Binder substitutions against a Bacillota glycoside hydrolase family 65 C-terminal domain-containing protein

Target sequence: MYRVGLEDILGFRVEKDKLFINPCIPKDWEGYSIRYTYGNAIYNIEVKNPDKVNKGVRKIIADGVVVKEGHINLVGDGVEHFVAVEM

Starting binder: DEEKLIKSIELFFVKKDDDGIKKIPIARFSIGEIGDHYYFKFELFEFDEDFKILEKAIIGLFVILLNEFVDNSEIEKFAEELKEFLKENQ

Computed backbone of the complex, before any changes:
Amino acid sequence: MYRVGLEDILGFRVEKDKLFINPCIPKDWEGYSIRYTYGNAIYNIEVKNPDKVNKGVRKIIADGVVVKEGHINLVGDGVEHFVAVEM
Amino acid sequence: DEEKLIKSIELFFVKKDDDGIKKIPIARFSIGEIGDHYYFKFELFEFDEDFKILEKAIIGLFVILLNEFVDNSEIEKFAEELKEFLKENQ
């Protein structure tokens, strides 16, 4: 139950090995970032809001690859991962 | 014994000014190990944004991290304890 209220602001949600990012932030925010440990791996998620919108995701790039599905698959592989989210 | 970080989640606010893009730390939750004991650490950093919005985000990060260690029935208890802690540090 508590997950719903917090998912409505940052839109950061983890379900098993899937990461969902659906931000809903003040439009004057430049963005936010999260450094998250998953097993022995680290995920650096940067959300950028260049067009000053309240919500929506235009593109997600995970480790240099455009993500076309609605989530990122988390892997505990001991590697540092970089996820860029453009609102 | 040496502290070992097991798991953490860190939230940053991103701000653009004359010097470029900055990441301003908001909060960090950590679960660590020292010897054969586990510990939880919460760090709240100074920030100048609307605390009400950030409070909800901070509690959310706490719940996400805890969800991997405690049953859902106990998460509500810990979330309420965090709310009280945040009120004391306003």

All structures and outcomes below are computed predictions, and none has been checked by experiment.

Trial 1. The binder takes Glu10→Trp + Lys56→Val + Ile59→Phe. Glu10, on its first strand, pairs backbones with target Arg35 and forms a salt bridge to it. On the first helix, Lys56 rests against target Ile9, while Ile59 has no stable contact. The variant comes out far behind the starting design in the prediction. It cannot be placed reliably on the target, so the cause is unclear.

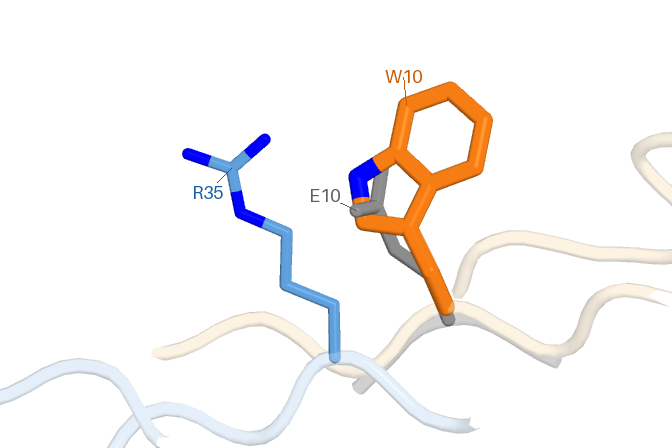
Glu10→Trp beside target Arg35, with the old side chain gray, the new one orange and target residues blue. These views use one predicted model apiece and draw its polar contacts as dashes; some don't hold up in repeat predictions, and the text doesn't count them.

Trial 2. Ser8→Arg + Glu68→Trp replaces two hydrogen-bonding residues: Ser8 pairs with target Thr37, and Glu68 reaches from the first helix to target Tyr36. The pair is predicted to impair binding. No dependable pose emerges. Both replacements are bulkier, so crowding is possible, but neither can be singled out.

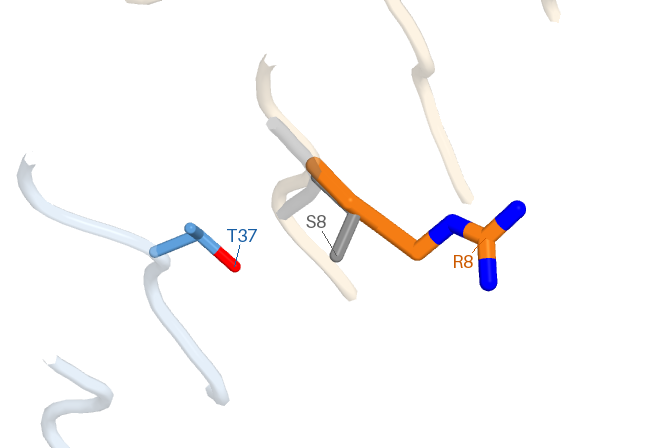
Ser8→Arg beside target Thr37.

Trial 3. Next is Ser8→Thr + Glu10→Ile + Ile53→Val. The two strand residues pair with target Thr37 and Arg35, and helix residue Ile53 leans on target Trp29. In the prediction, this falls far behind the starting design, which remains the running best. The binding mode is again uncertain, leaving no contacts to explain the loss.

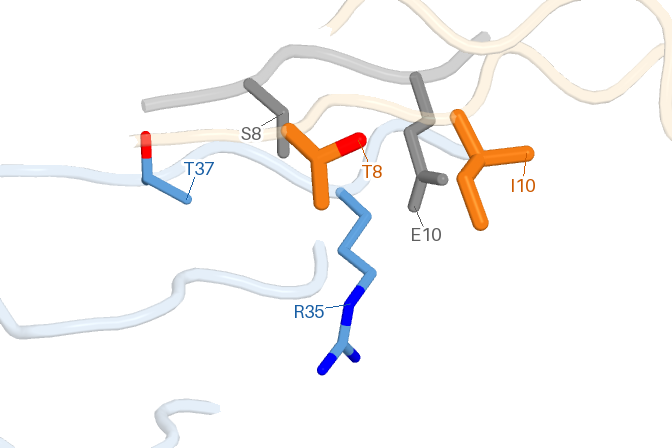
Glu10→Ile and Ser8→Thr near target Arg35 and Thr37, with the variant laid onto the earlier pose.

Trial 4. Glu10→Asp + Lys16→Ile shortens the salt-bridge partner of target Arg35 and replaces a lysine that only grazes target Glu30. Predicted binding is about unchanged, and neither substitution is kept. Asp10 loses the salt bridge but retains the backbone pairing, while Ile16 makes a backbone hydrogen bond to Glu30. The bridge may be dispensable, although the new bond could be masking its loss.

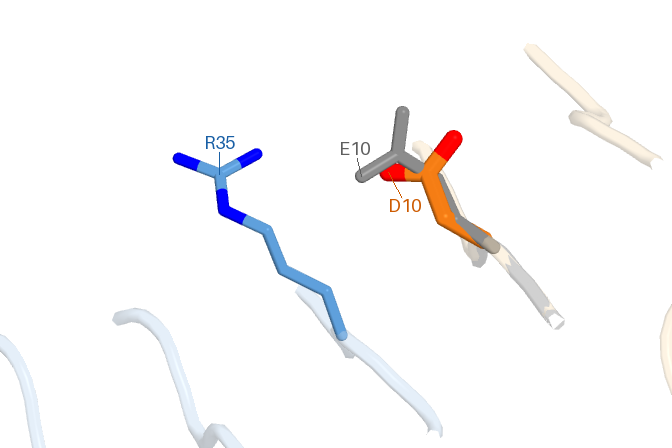
Glu10→Asp beside target Arg35.

Trial 5. In Phe12→Trp + Val70→Phe + Ala79→Lys, the old Phe12 pairs with and lies against target Ser33, loop residue Val70 has no lasting contact, and Ala79 on the second helix touches target Tyr2. The set comes out behind in the prediction. All three side chains grow, which could disturb the fold or the interface, but no trustworthy pose is available to tell.

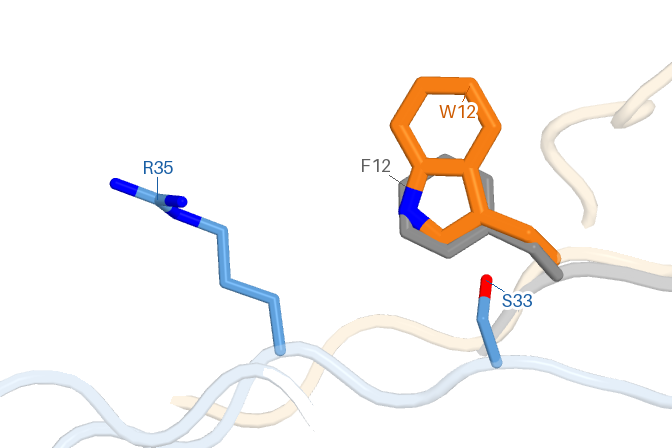
Phe12→Trp near target Ser33 and Arg35.

Trial 6. Phe13→Ile + Lys15→Leu alters the far end of the first strand, where Phe13 sits against target Trp29 and Lys15 skims target Glu30. This is predicted to improve binding greatly and becomes the running best. Both new side chains contact Trp29, and binder Val14 adds a backbone hydrogen bond to Glu30, while binder Val63 leaves target Tyr2. A better fit around the tryptophan plausibly lets the strand pairing extend, though the two substitutions share the credit.

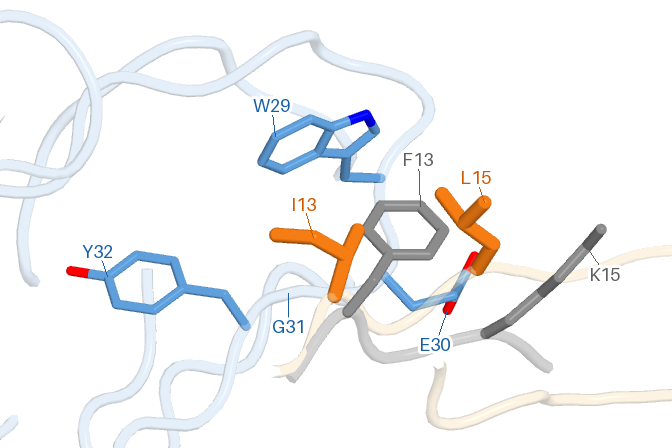
Phe13→Ile and Lys15→Leu with target Trp29, Glu30, Gly31 and Tyr32.

Trial 7. The substitutions are Ile53→Phe + Leu61→Val + Glu76→Lys. In the running best, Ile53 touches target Pro26, Leu61 brushes target Leu6 and Ile34, and Glu76 has no regular partner. The prediction puts the variant far behind. Phe53 reaches both Pro26 and Trp29, but Val61 makes no lasting contact, nor does Lys76, and binder Ile64 loses target Tyr36. A larger residue at one point of the helix and a smaller one further along may unseat it.

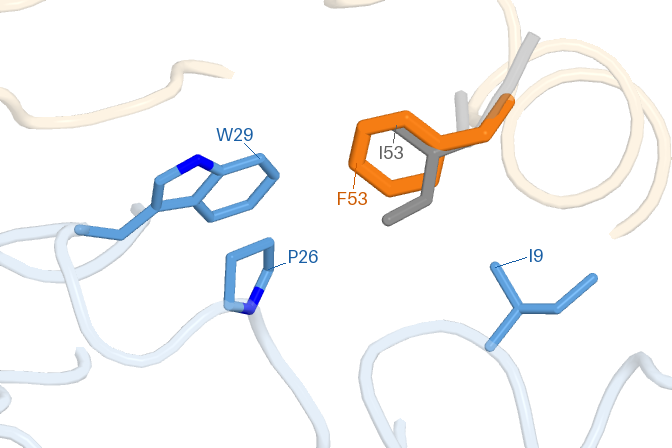
Ile53→Phe with target Ile9, Pro26 and Trp29.

Trial 8. Lys7→Arg + Leu15→Phe + Leu54→Tyr changes a lysine lying loosely along target Thr37 to Gly39 and two leucines that contact target Trp29. Binding is predicted to be impaired. Arg7 gains target Tyr38 and Tyr54 stays on Trp29, but Phe15 leaves the tryptophan, and binder Ile64 loses target Tyr36. The space around Trp29 may not suit two added rings.

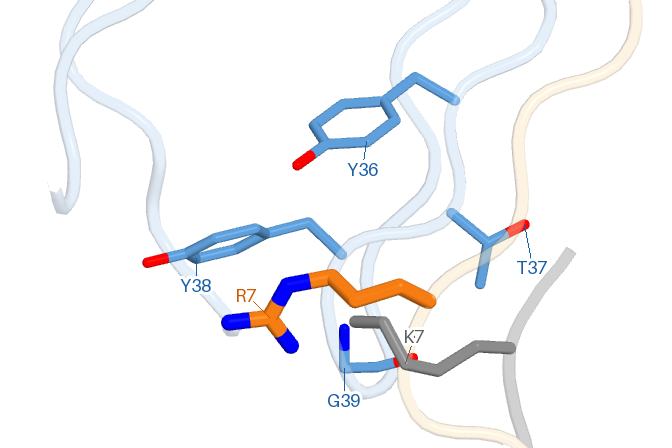
Lys7→Arg with target Tyr36, Thr37, Tyr38 and Gly39.

Trial 9. Leu11→Val + Ile13→Val + Ala57→Arg involves three nonpolar contacts: Leu11 with target Leu10 and Ile34, Ile13 with target Trp29, and Ala57 with target Leu10. The variant comes out behind in the prediction. Val13 still meets Trp29, but Val11 hardly reaches its partners and Arg57 has no steady one. Thinner hydrophobic packing around target Leu10 is a likely contributor.

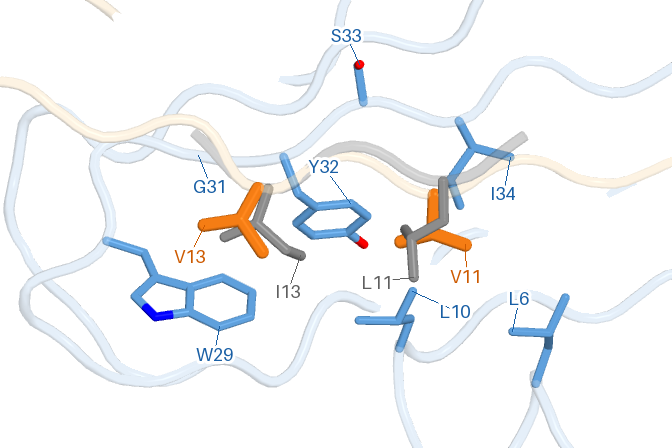
Leu11→Val and Ile13→Val with target residues including Leu10, Trp29 and Ile34.

Trial 10. Leu11→Ile, on its own, changes the shape of the side chain lying against target Leu10 and Ile34. It is predicted to impair binding. Like valine, isoleucine only grazes these residues, and a new contact between binder Ile9 and target Phe12 does not compensate. Both replacements branch close to the backbone, so leucine's more distant branch probably fills this spot better.

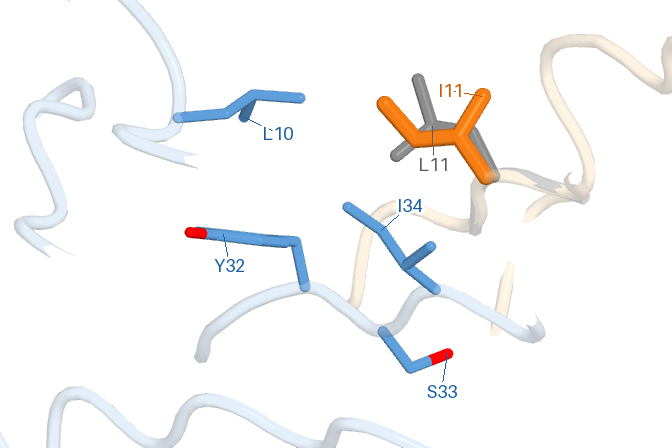
Leu11→Ile with target Leu10, Tyr32, Ser33 and Ile34.

Trial 11. Gly60→Asn adds a side chain in the first helix, where glycine has only faint contact with target Tyr2 and Leu6. It comes out ahead in the prediction and joins the running best. Asn60 hydrogen-bonds to the backbone of target Phe12. Binder Phe51 and Ile53 gain contact with target Trp29, and binder Ile9 with target Phe12. The amide may anchor the helix, and replacing a flexible glycine may also steady it.

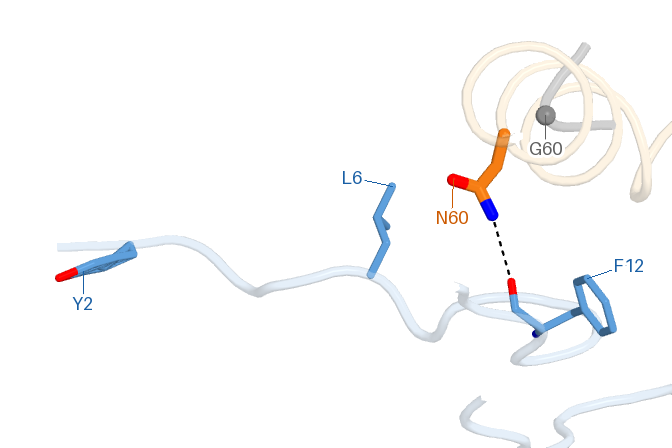
Gly60→Asn with target Tyr2, Leu6 and Phe12.

Trial 12. With Phe40→Val + Lys56→Arg + Ile64→Thr, only Ile64 starts with consistent contacts, to target Phe12, Val14 and Tyr36. The variant is level with the running best in the prediction and is not kept. Thr64 gives up Phe12, Arg56 hydrogen-bonds to the backbone of target Glu7, and Val40, on the third strand, remains out of contact. The gain and loss may cancel.

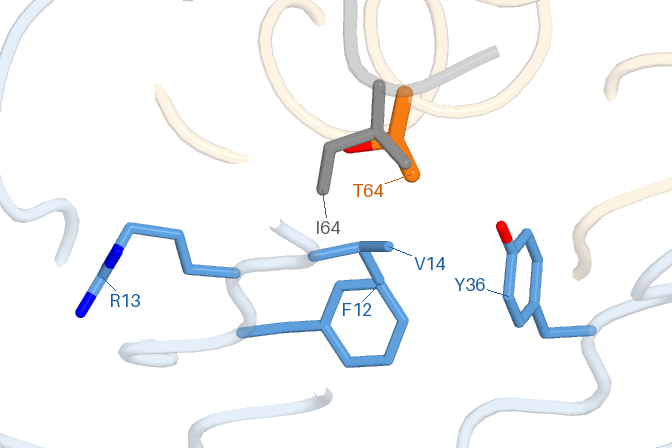
Ile64→Thr with target Phe12, Arg13, Val14 and Tyr36.

Trial 13. Glu10→Gln + Ile21→Asn replaces the residue paired with target Arg35, by now without a salt bridge, and a second-strand residue touching target Glu30. Predicted binding hardly moves, so the running best stands. Gln10 keeps the backbone pairing but no longer lies against Arg35, and Asn21 barely reaches Glu30. A negative charge at position 10 appears unnecessary.

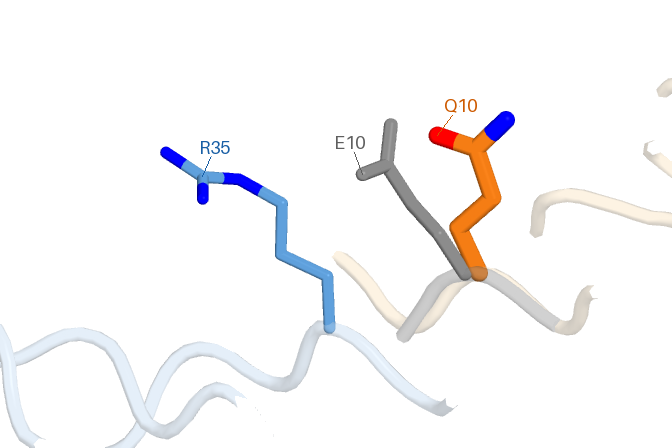
Glu10→Gln beside target Arg35.

Trial 14. Lys16→Phe swaps a strand residue that now rests on target Glu30. The prediction is essentially a tie, and lysine stays. Phe16 makes the same contact. The helix picks up contacts with target Ile9 and Glu7, while binder Ile9 and Ile21 lose theirs with target Phe12 and Glu30. This position seems to need no positive charge, despite its acidic neighbor.

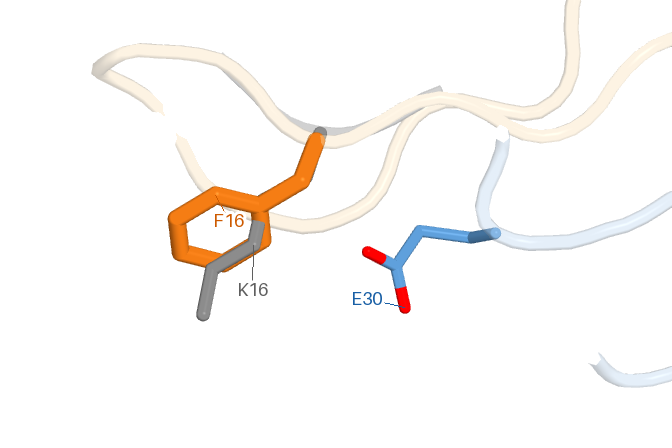
Lys16→Phe beside target Glu30.

Trial 15. Val14→Asn changes a residue that pairs backbones with target Glu30 and Gly31 and also touches target Tyr32. It comes out neither ahead nor behind in the prediction and is set aside. Asn14 preserves those contacts and adds a hydrogen bond to target Ser33, while binder Lys23 forms a salt bridge with target Glu46. Such polar additions may only repay the cost of shedding water.

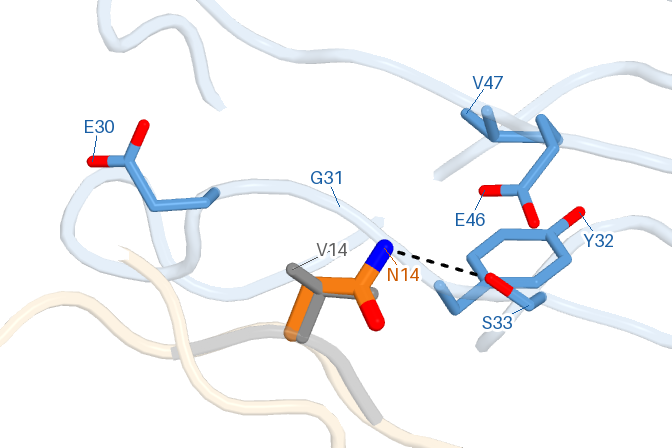
Val14→Asn with target residues including Glu30, Gly31, Tyr32, Ser33 and Glu46.

Trial 16. In Lys7→Gly + Ser8→Thr + Leu15→Lys, the old Lys7 skims target Tyr36 and Thr37, Ser8 hydrogen-bonds with Thr37, and Leu15 contacts target Trp29. Together they are predicted to improve binding and are carried forward. Thr8 bonds more extensively with Thr37, and the restored Lys15 keeps the Trp29 contact. Binder Leu61 gains target Ile34, and binder Glu68 reaches target Tyr38 and the Gly39 backbone. Threonine's preference for strands may help, but it also appeared in trial 3, and no substitution here is isolated.

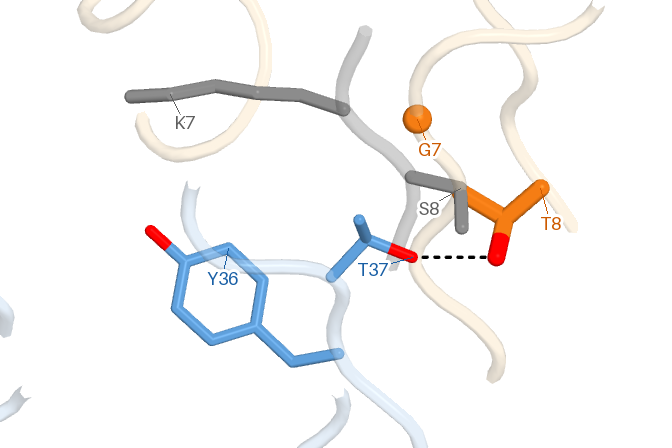
Ser8→Thr and Lys7→Gly with target Tyr36 and Thr37.

Trial 17. Leu54→Met + Glu68→Met alters both ends of the helix. Leu54 sits among target Ile9, Leu10 and Trp29, and Glu68 touches target Tyr38 and hydrogen-bonds to the Gly39 backbone. The prediction places the pair behind the running best. Met54 retains only Trp29, and Met68 shifts to target Val14 and Tyr36 without that hydrogen bond. Looser packing and the lost polar anchor could both contribute.

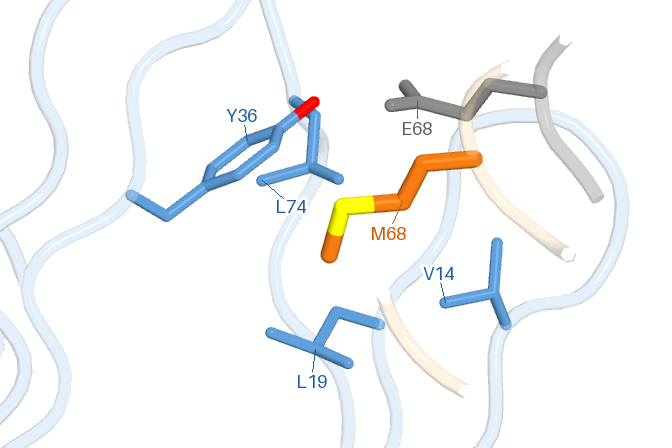
Glu68→Met with target Val14, Leu19, Tyr36 and Leu74, with the old binder laid onto the new pose.

Trial 18. Ile9→Val trims a binder strand residue that lies against target Ile34 and Tyr36. Predicted binding is about the same, and isoleucine is retained. Val9 keeps Tyr36 but loses Ile34, suggesting that a smaller hydrophobic side chain is enough here.

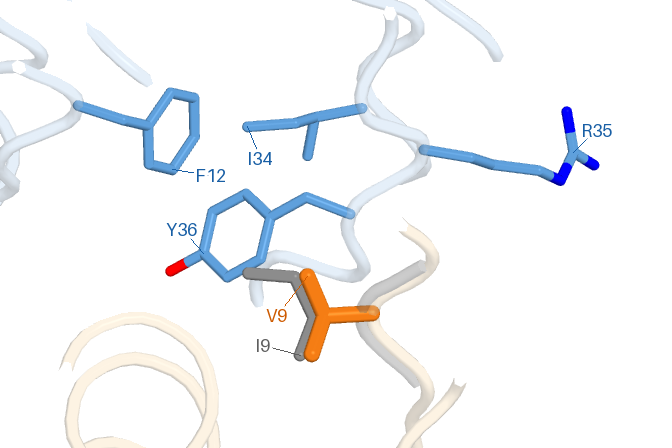
Ile9→Val with target Phe12, Ile34, Arg35 and Tyr36.

Trial 19. Asp50→Val replaces a residue early in the first helix that only brushes target Trp29. It is predicted to impair binding severely. Val50 is just as marginal a contact, yet binder Ile53 loses Trp29, Leu61 loses target Ile34, and Thr8 loses a hydrogen bond to target Thr37. The local contacts do not explain this. Aspartate often stabilizes the start of a helix, whereas valine favors helices poorly, so the effect may be structural.

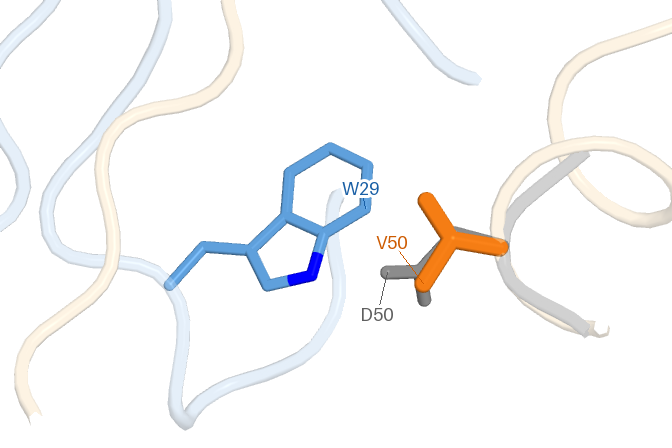
Asp50→Val beside target Trp29.

The best design overall is that of trial 16. It comes out far ahead of the start in the prediction, with a confidently modelled interface, and carries Lys7→Gly + Ser8→Thr + Phe13→Ile + Gly60→Asn.

Final binder: DEEKLIGTIELFIVKKDDDGIKKIPIARFSIGEIGDHYYFKFELFEFDEDFKILEKAIINLFVILLNEFVDNSEIEKFAEELKEFLKENQ

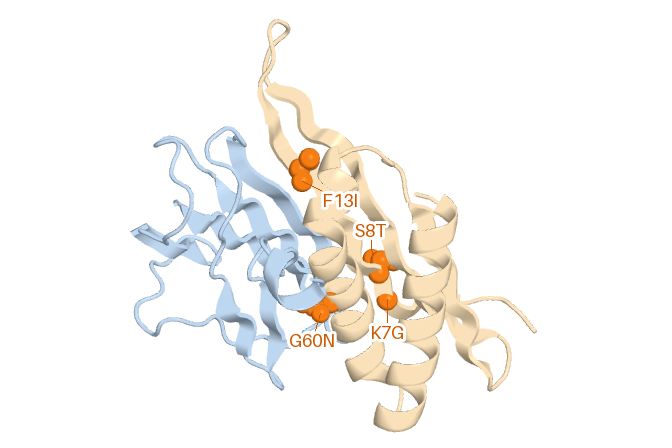
The final complex, with the target pale blue, the binder pale orange and side chains that differ from the start as orange spheres.

For this target, the predictions favor a binder strand that pairs with the target's strand from Glu30 to Thr37, through the backbones of binder positions 8, 10, 12 and 14. A small hydroxyl side chain suits position 8, while Asp or Gln at 10 and Asn at 14 are tolerated. Between these, the favored side chains are aliphatic: Ile or Val at 9 against target Tyr36, Leu at 11 against target Leu10 and Ile34, and Ile at 13 against target Trp29.

The predictions also favor a helix alongside. Binder Ile53, Leu54 and Ala57 cover the patch formed by target Ile9, Leu10 and Trp29, while Leu61 and Ile64 meet target Phe12, Ile34 and Tyr36. Polar anchors come from binder Asn60, which bonds to target Asp8 in the final model, and Glu68, which bonds to the target's Gly39 backbone.

The clearest things to avoid are Ile in place of binder Leu11 and Val in place of Asp50. Larger aromatics at 10, 12, 15, 53, 54 and 68 also fare poorly in the predictions, though only in combinations, so each is a weaker warning.